Interviewer: How does a small protein grip a site where greasy side chains are interspersed with glycine-rich backbone and positively charged lysines? That is the problem posed by our target, a bacterial protein of the polyketide cyclase / dehydrase and lipid transport family.

The target sequence is: MIQQSYSVITNEVTREQMWQIMSNINDWKSWDDSVEFSELQGEFRPGSTFLLKPKGGPKVKIKLAEVKTGEYFKDLTVFPLAKMYGEHWYQNTPEGLKVTITMTMTGLLSGLWNKIVMKGIVSGFAADVQNLIAAAKRLN

The starting design, a 77-residue minibinder, is: SLYITAGGITVYLDEIADIMKNLDNDDLSDDEIDKLVNFALIVTALKYALYGDDEEKASILDTAEGFAIFYRRRNRQ

Designer: In general, nonpolar groups need close cover, while charges need water or a partner. All structures and binding changes here are computed, with nothing measured. Each round is compared with the reference, the best design so far. Initially that is the starting design, which has no reliably predicted placement on the target.

Interviewer: Tell me if L36I, A40M, E55W and F67I together compromise binding.

Designer: Yes, predicted binding is compromised. The changes reshape nonpolar side chains on binder helices 2 and 3 and replace an acid with a bulky ring. Neither design has a dependable placement, so contacts cannot explain the loss.

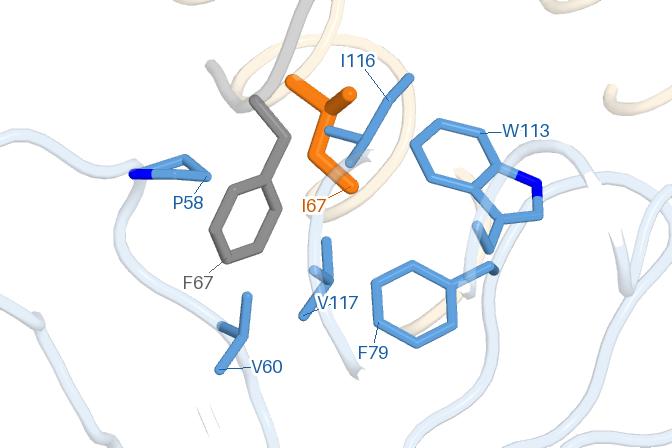
Binder change F67I near target Phe79, Trp113 and Val117, with the old side chain gray, the new one orange and target residues blue. These views use one predicted model apiece and draw its polar contacts as dashes; the text goes by what most predictions agree on, which may be fewer bonds.

Interviewer: Does combining L23T, L28D, V37A and A64I weaken binding?

Designer: Yes, it is predicted to. Binder leucines in helix 1 and a loop turn polar, position 37 in helix 2 shrinks, and position 64 in helix 3 grows. The placement remains uncertain, and I cannot single out a cause.

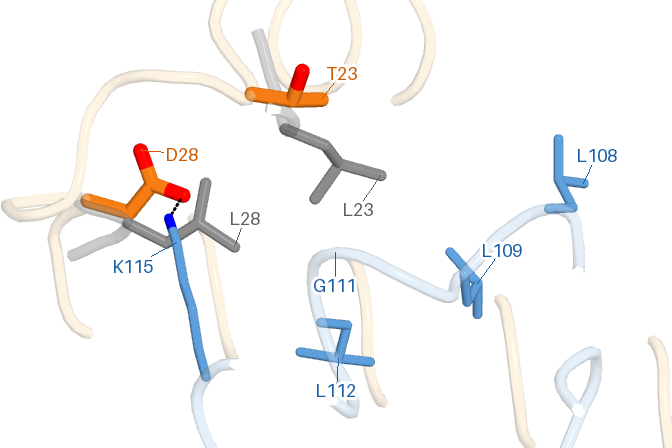
Binder changes L28D and L23T, with target Leu109, Leu112 and Lys115.

Interviewer: Is S59N deleterious to binding?

Designer: No, it is computed to be neutral. A hydroxyl gives way to an amide on binder helix 3, keeping the position polar and leaving the binding arrangement unresolved.

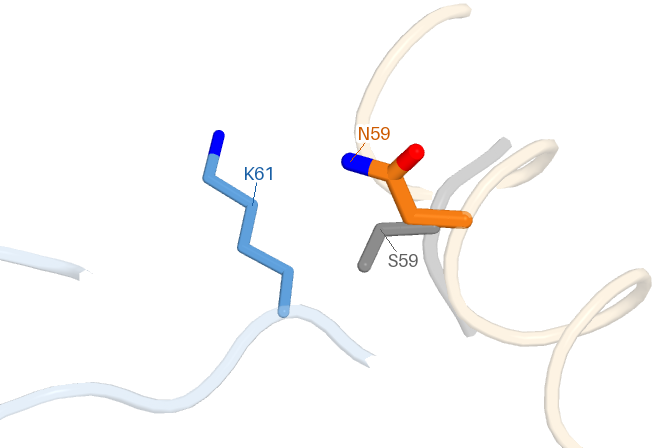
Binder change S59N, with target Lys61.

Interviewer: Suppose S59H were present instead. Would this become a poorer binder?

Designer: No, it is predicted to be about as good as before. An imidazole ring settles the placement no more than the amide does, and Ser59 stays in the binder.

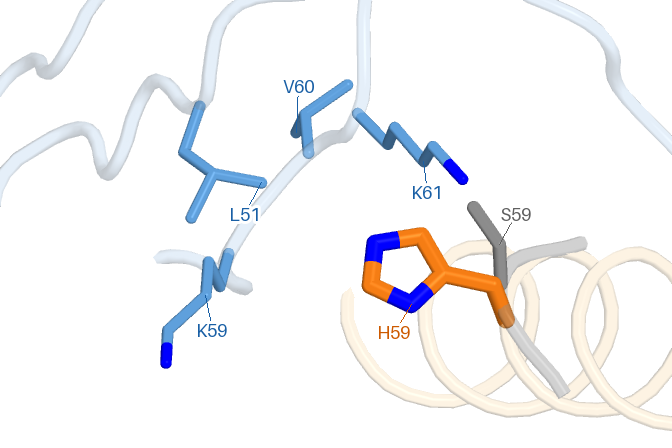
Binder change S59H, with target Lys59, Val60 and Lys61.

Interviewer: F70Y: good idea or bad idea for binding?

Designer: Neither, really. Modelled binding holds steady. Tyr70, which adds a hydroxyl to the ring on binder helix 3, lies against target Gly56 and Gly57, whereas the reference has no trustworthy contacts. That brings no clear gain, so it is not kept.

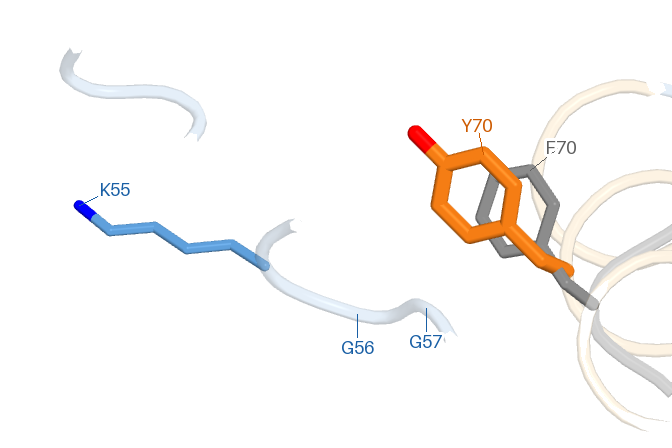
Binder change F70Y, with target Lys55, Gly56 and Gly57.

Interviewer: Is the L36M, F39Y, A40W and E55Q variant an improvement over the reference?

Designer: No, it's a predicted step backward. Binder helix 2 gains a flexible chain, a hydroxyl and a large ring, while helix 3 loses a charge. Without a credible placement for either design, the reason stays open.

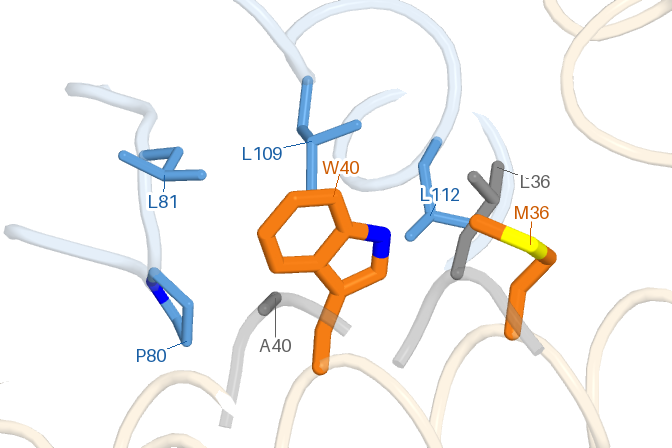
Binder changes A40W and L36M, with target Pro80, Leu81 and Leu112.

Interviewer: Tell me if L36I, F39L, I60N and Q77R compromise binding.

Designer: Yes, computed binding suffers. Asparagine removes nonpolar surface from binder helix 3 and leucine replaces a ring on helix 2. Either might matter, but there are no dependable contacts to check that against.

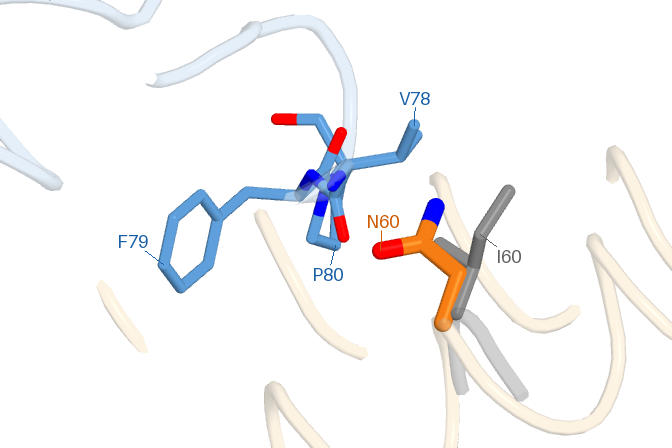
Binder change I60N, with target Val78, Phe79 and Pro80.

Interviewer: Does A64G weaken binding?

Designer: No, it greatly strengthens predicted binding, and this becomes the reference. The binder now has a well-defined placement, with Gly64 on helix 3 just grazing target Pro80 and Trp113. Glycine usually costs helix stability, so I infer that losing the methyl group lets the helix approach closely enough for its neighbors to pack. The earlier loss with isoleucine here fits that reading, though other changes accompany it.

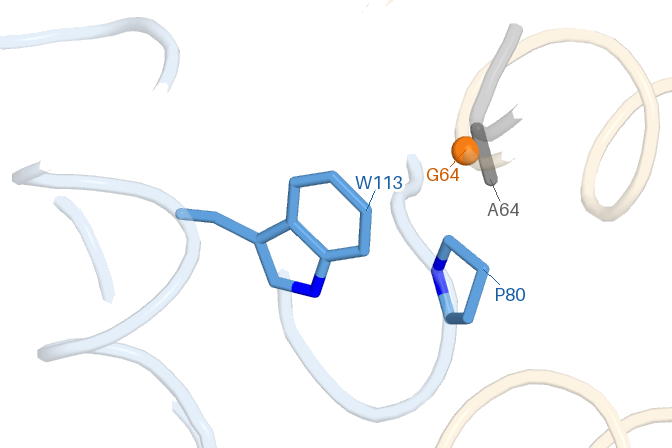
Binder change A64G, with target Pro80 and Trp113.

Interviewer: Is adding L23D, A40I, L41F and R74L deleterious?

Designer: Yes, severely so in the prediction, and the placement becomes uncertain again. In the reference, binder Leu23 rests on target Gly111 and Leu112, while binder Ala40 and, more lightly, Leu41 meet target Pro80. Binder Arg74 hydrogen-bonds to the backbone of target Gly56 and Ile116, which a leucine side chain cannot do. Crowding at the proline or charge beside a greasy patch could also contribute.

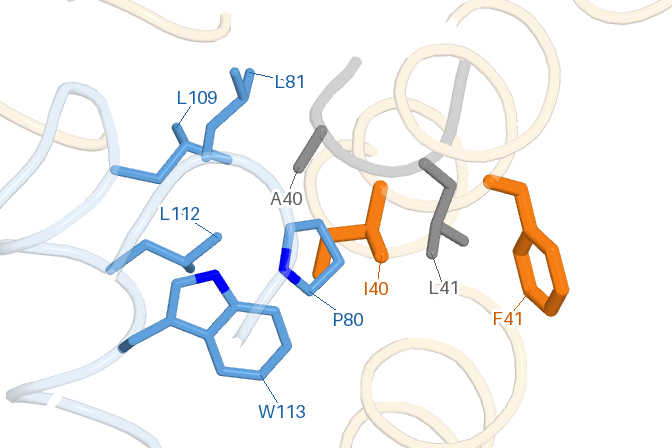
Binder changes A40I and L41F, with target Pro80, Leu81 and Trp113.

Interviewer: Suppose D26Q, L41I, G66Y and Y71F were present. Would the binder be poorer?

Designer: Yes, far poorer by prediction, with no settled placement. Glutamine removes the charge that lets binder Asp26, in a loop, form salt bridges with target Lys115 and Lys119. On binder helix 3, Gly66 skims target Pro58, where tyrosine may not fit, and Tyr71 covers target Ile116. The individual effects cannot be separated.

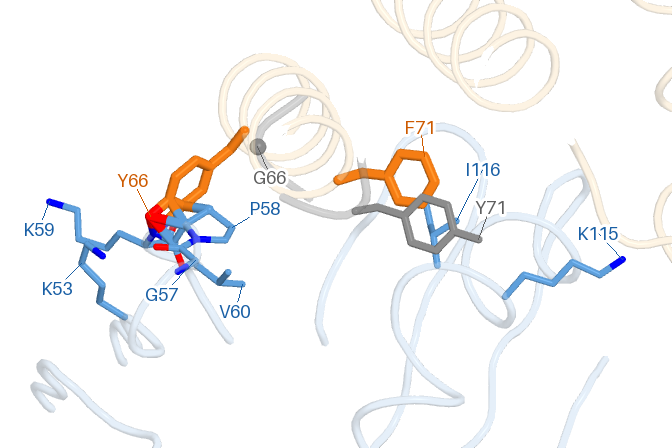
Binder changes G66Y and Y71F, with target Pro58 and Ile116.

Interviewer: And I4L, good idea or bad?

Designer: Neither, as expected binding hardly moves. Neither isomer on binder strand 1 keeps in contact with the target. Elsewhere, target Lys115 gains packing from binder Ile33 but loses a backbone hydrogen bond from Asn25 and the salt bridge from Asp26. These may offset each other, and the reference stands.

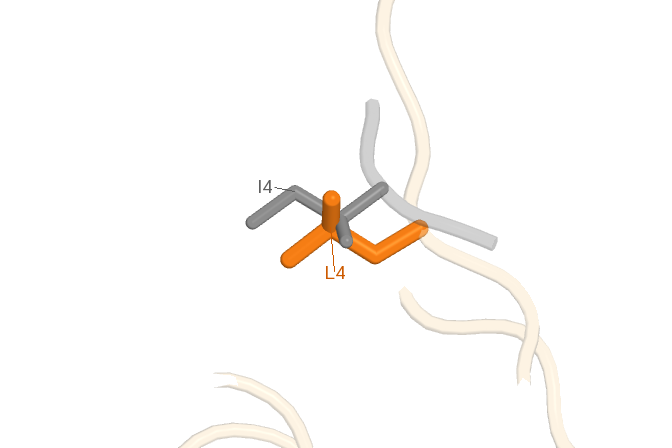
Binder change I4L, with no target residue close enough to be drawn.

Interviewer: Is the L41F, F67L, F70L and Y71W variant an improvement?

Designer: No, it's a large step backward in modelled binding. With leucines replacing rings, binder position 67 loses target Val60 and position 70 loses target Pro58. Binder Arg74 also loses its hydrogen bond to target Gly56. Binder Phe41 meets target Pro80 more fully and Trp71 still covers target Ile116, so thinner packing around the glycine loop is a plausible cause, though no change is isolated.

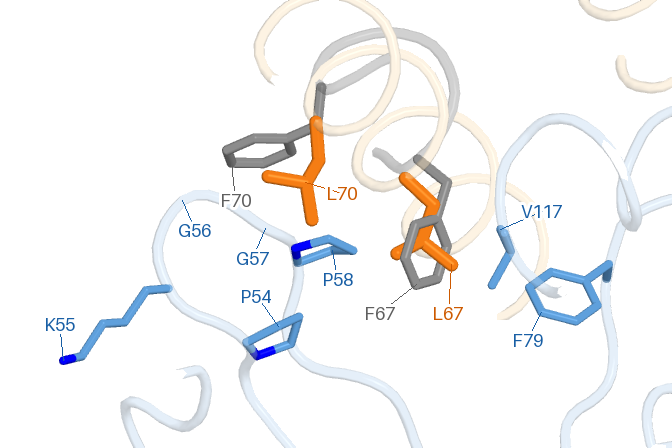
Binder changes F67L and F70L, with target Gly56, Pro58, Phe79 and Val117.

Interviewer: Tell me if L28E, I33W, V37I and T44W compromise binding.

Designer: Yes, predicted binding is badly compromised, despite new contacts. Binder Glu28 adds a salt bridge to target Lys115, Trp33 lies against target Lys115 and Ile116, and Trp44 reaches beyond target Pro80 to Phe79 and Trp113. But the binder shifts: position 37 trades target Leu112 for Ile116, and Met20 leaves target Leu108 and Leu109. Added bulk on helix 2 may be forcing a less favorable fit.

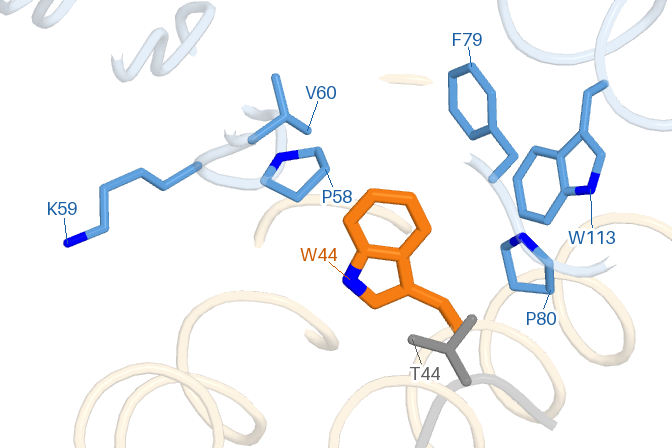
Binder change T44W, with the old binder laid onto the new pose beside target Phe79, Pro80 and Trp113.

Interviewer: Do D26A, I33A, A40G and Y71I weaken binding?

Designer: Yes, sharply in the prediction, and no reliable placement survives. Binder position 26 loses the charge that pairs with the target lysines, position 40 loses the methyl against target Pro80, and position 71 loses the ring over target Ile116. Binder Ile33, in only slight contact before, shrinks too. Several supports probably go at once.

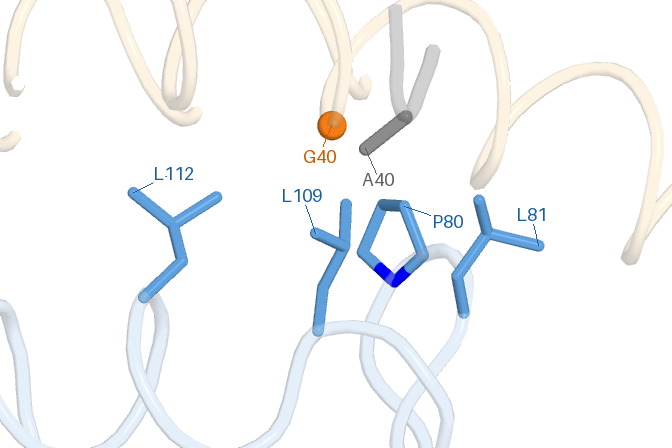
Binder change A40G, with the variant laid onto the earlier design's pose beside target Pro80, Leu81 and Leu112.

Interviewer: Is the set L2I, S29T, A68Y and F70M deleterious?

Designer: No, it is predicted to be advantageous, and all four join Gly64 in the reference. Binder positions 2 and 29 make no lasting target contact, and Tyr68 only brushes target Ile116, as alanine does. Binder Met70 keeps target Gly56 and Gly57 but gives up Pro58.

Elsewhere, binder Ile33 gains packing on target Lys115, while Thr63 leaves target Val60, and the hydrogen bonds from binder Asn25 to target Lys115 and binder Arg74 to target Gly56 disappear. These contacts do not explain the gain, and no single change can take the credit.

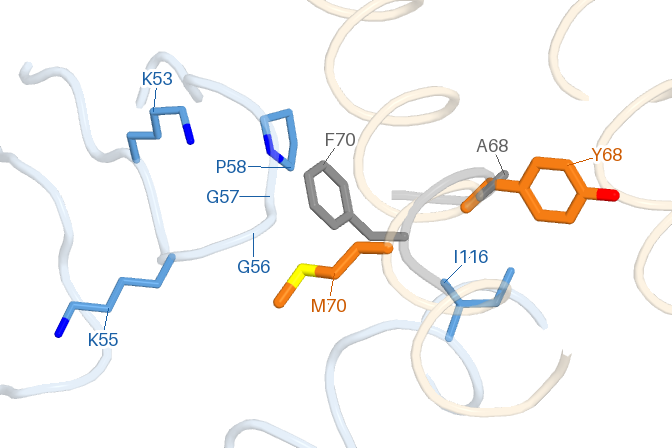
Binder changes F70M and A68Y, with target Gly56, Gly57, Pro58 and Ile116.

Interviewer: Suppose L23H were present. Would binding be poorer?

Designer: No, it is modelled as about equally good. Leu23 on binder helix 1 now only skirts the target patch around Leu109. Histidine sits more closely against target Leu109, Gly111 and Leu112 and hydrogen-bonds to the Gly111 backbone. The cost of taking a polar ring out of water may cancel that benefit, and leucine stays.

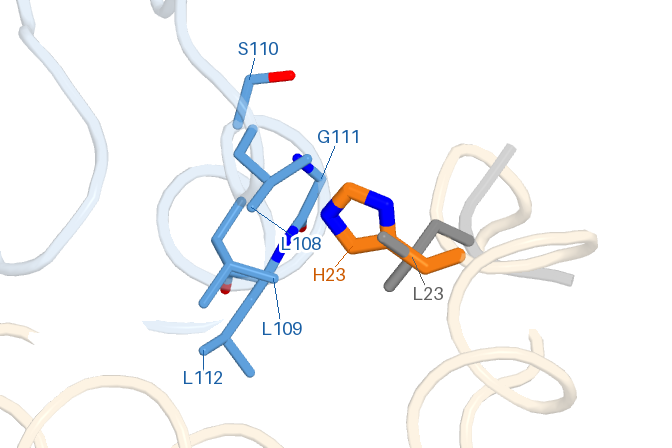
Binder change L23H, with target Leu109, Gly111 and Leu112.

Interviewer: A40R, G66A, F67I and Y71Q: good idea or bad?

Designer: Bad idea; predicted binding drops steeply and the placement becomes doubtful. In the reference, binder Phe67 spans target Pro54, Pro58, Val60, Phe79 and Val117, and binder Tyr71 covers target Ile116. Both rings go, while a long, charged arginine replaces the alanine against target Pro80. Lost cover and crowding are both reasonable suspects.

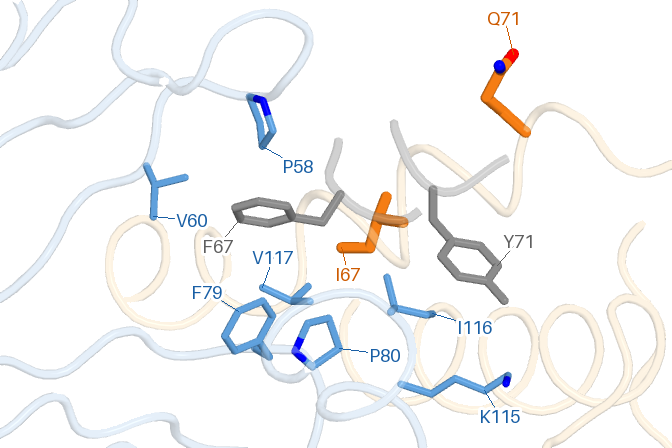
Binder changes F67I and Y71Q, with the variant laid onto the earlier design's pose beside target Pro58, Phe79 and Ile116.

Interviewer: Does the M20L, F39L, I60Y and Y71F variant improve on the reference?

Designer: No, it's computed to be a long step backward. Binder position 20 lets go of target Leu108 and Leu109, and position 39 of target Leu81, perhaps because leucine lacks the reach. Binder Tyr60 keeps target Val78 but loses Phe79 and Pro80, while Phe71 still meets target Ile116. The combined loss of nonpolar packing probably accounts for it.

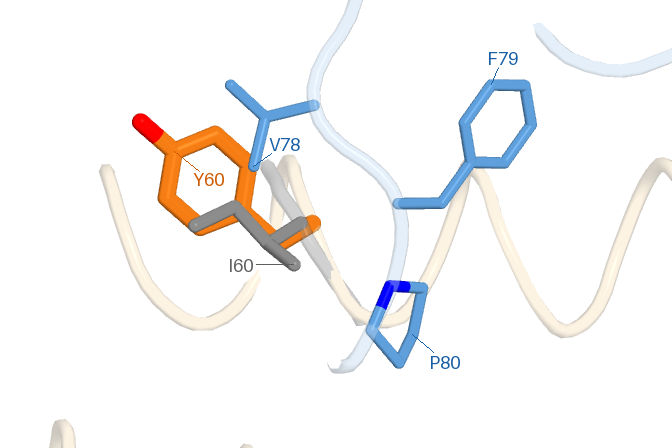
Binder change I60Y, with target Val78, Phe79 and Pro80.

Interviewer: Tell me if L36W compromises binding.

Designer: Yes, predicted binding falls. Leu36 on binder helix 2 rests against target Leu112. Tryptophan keeps that contact and adds target Leu109, but binder Met20 loses its own hold on Leu109. The larger ring seems to compete with a neighbor for surface that is already covered.

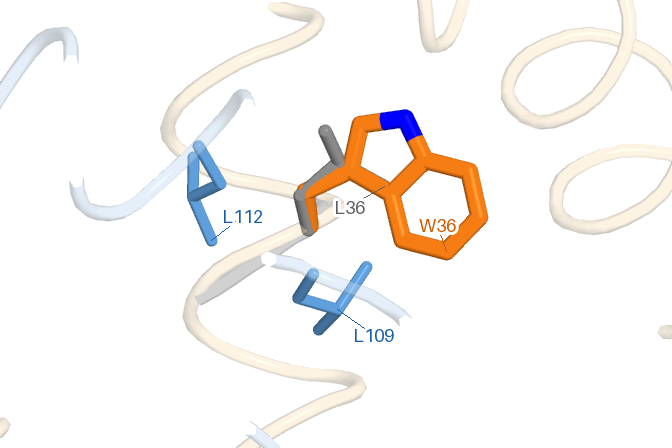
Binder change L36W, with target Leu109 and Leu112.

Interviewer: Which design is best overall?

Designer: The one carrying A64G plus L2I, S29T, A68Y and F70M. It is predicted to bind far better than the start, with a confidently modelled interface.

Its sequence is: SIYITAGGITVYLDEIADIMKNLDNDDLTDDEIDKLVNFALIVTALKYALYGDDEEKASILDTGEGFYIMYRRRNRQ

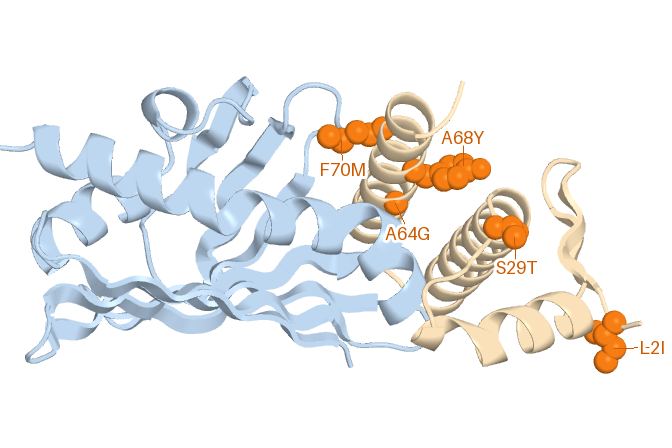
The whole final complex, with the target pale blue, the binder pale orange and side chains that differ from the start as orange spheres.

Interviewer: What does this target want from a binder?

Designer: The predictions favor close nonpolar packing, and the clearest evidence is for glycine at binder position 64, facing target Pro80 and Trp113. Along that helix, branched Ile60 covers target Val78 to Pro80, Thr63 meets target Phe79, and aromatic Phe67 fills the patch around target Pro58, Phe79 and Val117. Flexible Met70 lies along the target's glycine loop, and the Tyr71 ring covers target Ile116.

On binder helix 2, they favor small Ala40 and Thr44 against target Pro80, nonpolar Phe39 and Val43 against target Leu81, and aliphatic Leu36 and Val37 against target Leu112. Binder Met20 supplies the reach to target Leu108 and Leu109. Acidic binder Asp26 pairs with target Lys115 and Lys119, while binder Leu28 and Ile33 flank Lys115.

Many of these preferences are tentative because they come from grouped changes. With that caution, the predictions favor keeping the rings at binder positions 67 and 71 and the acid at 26, and avoiding extra bulk at 36, 40, 44 and especially 64.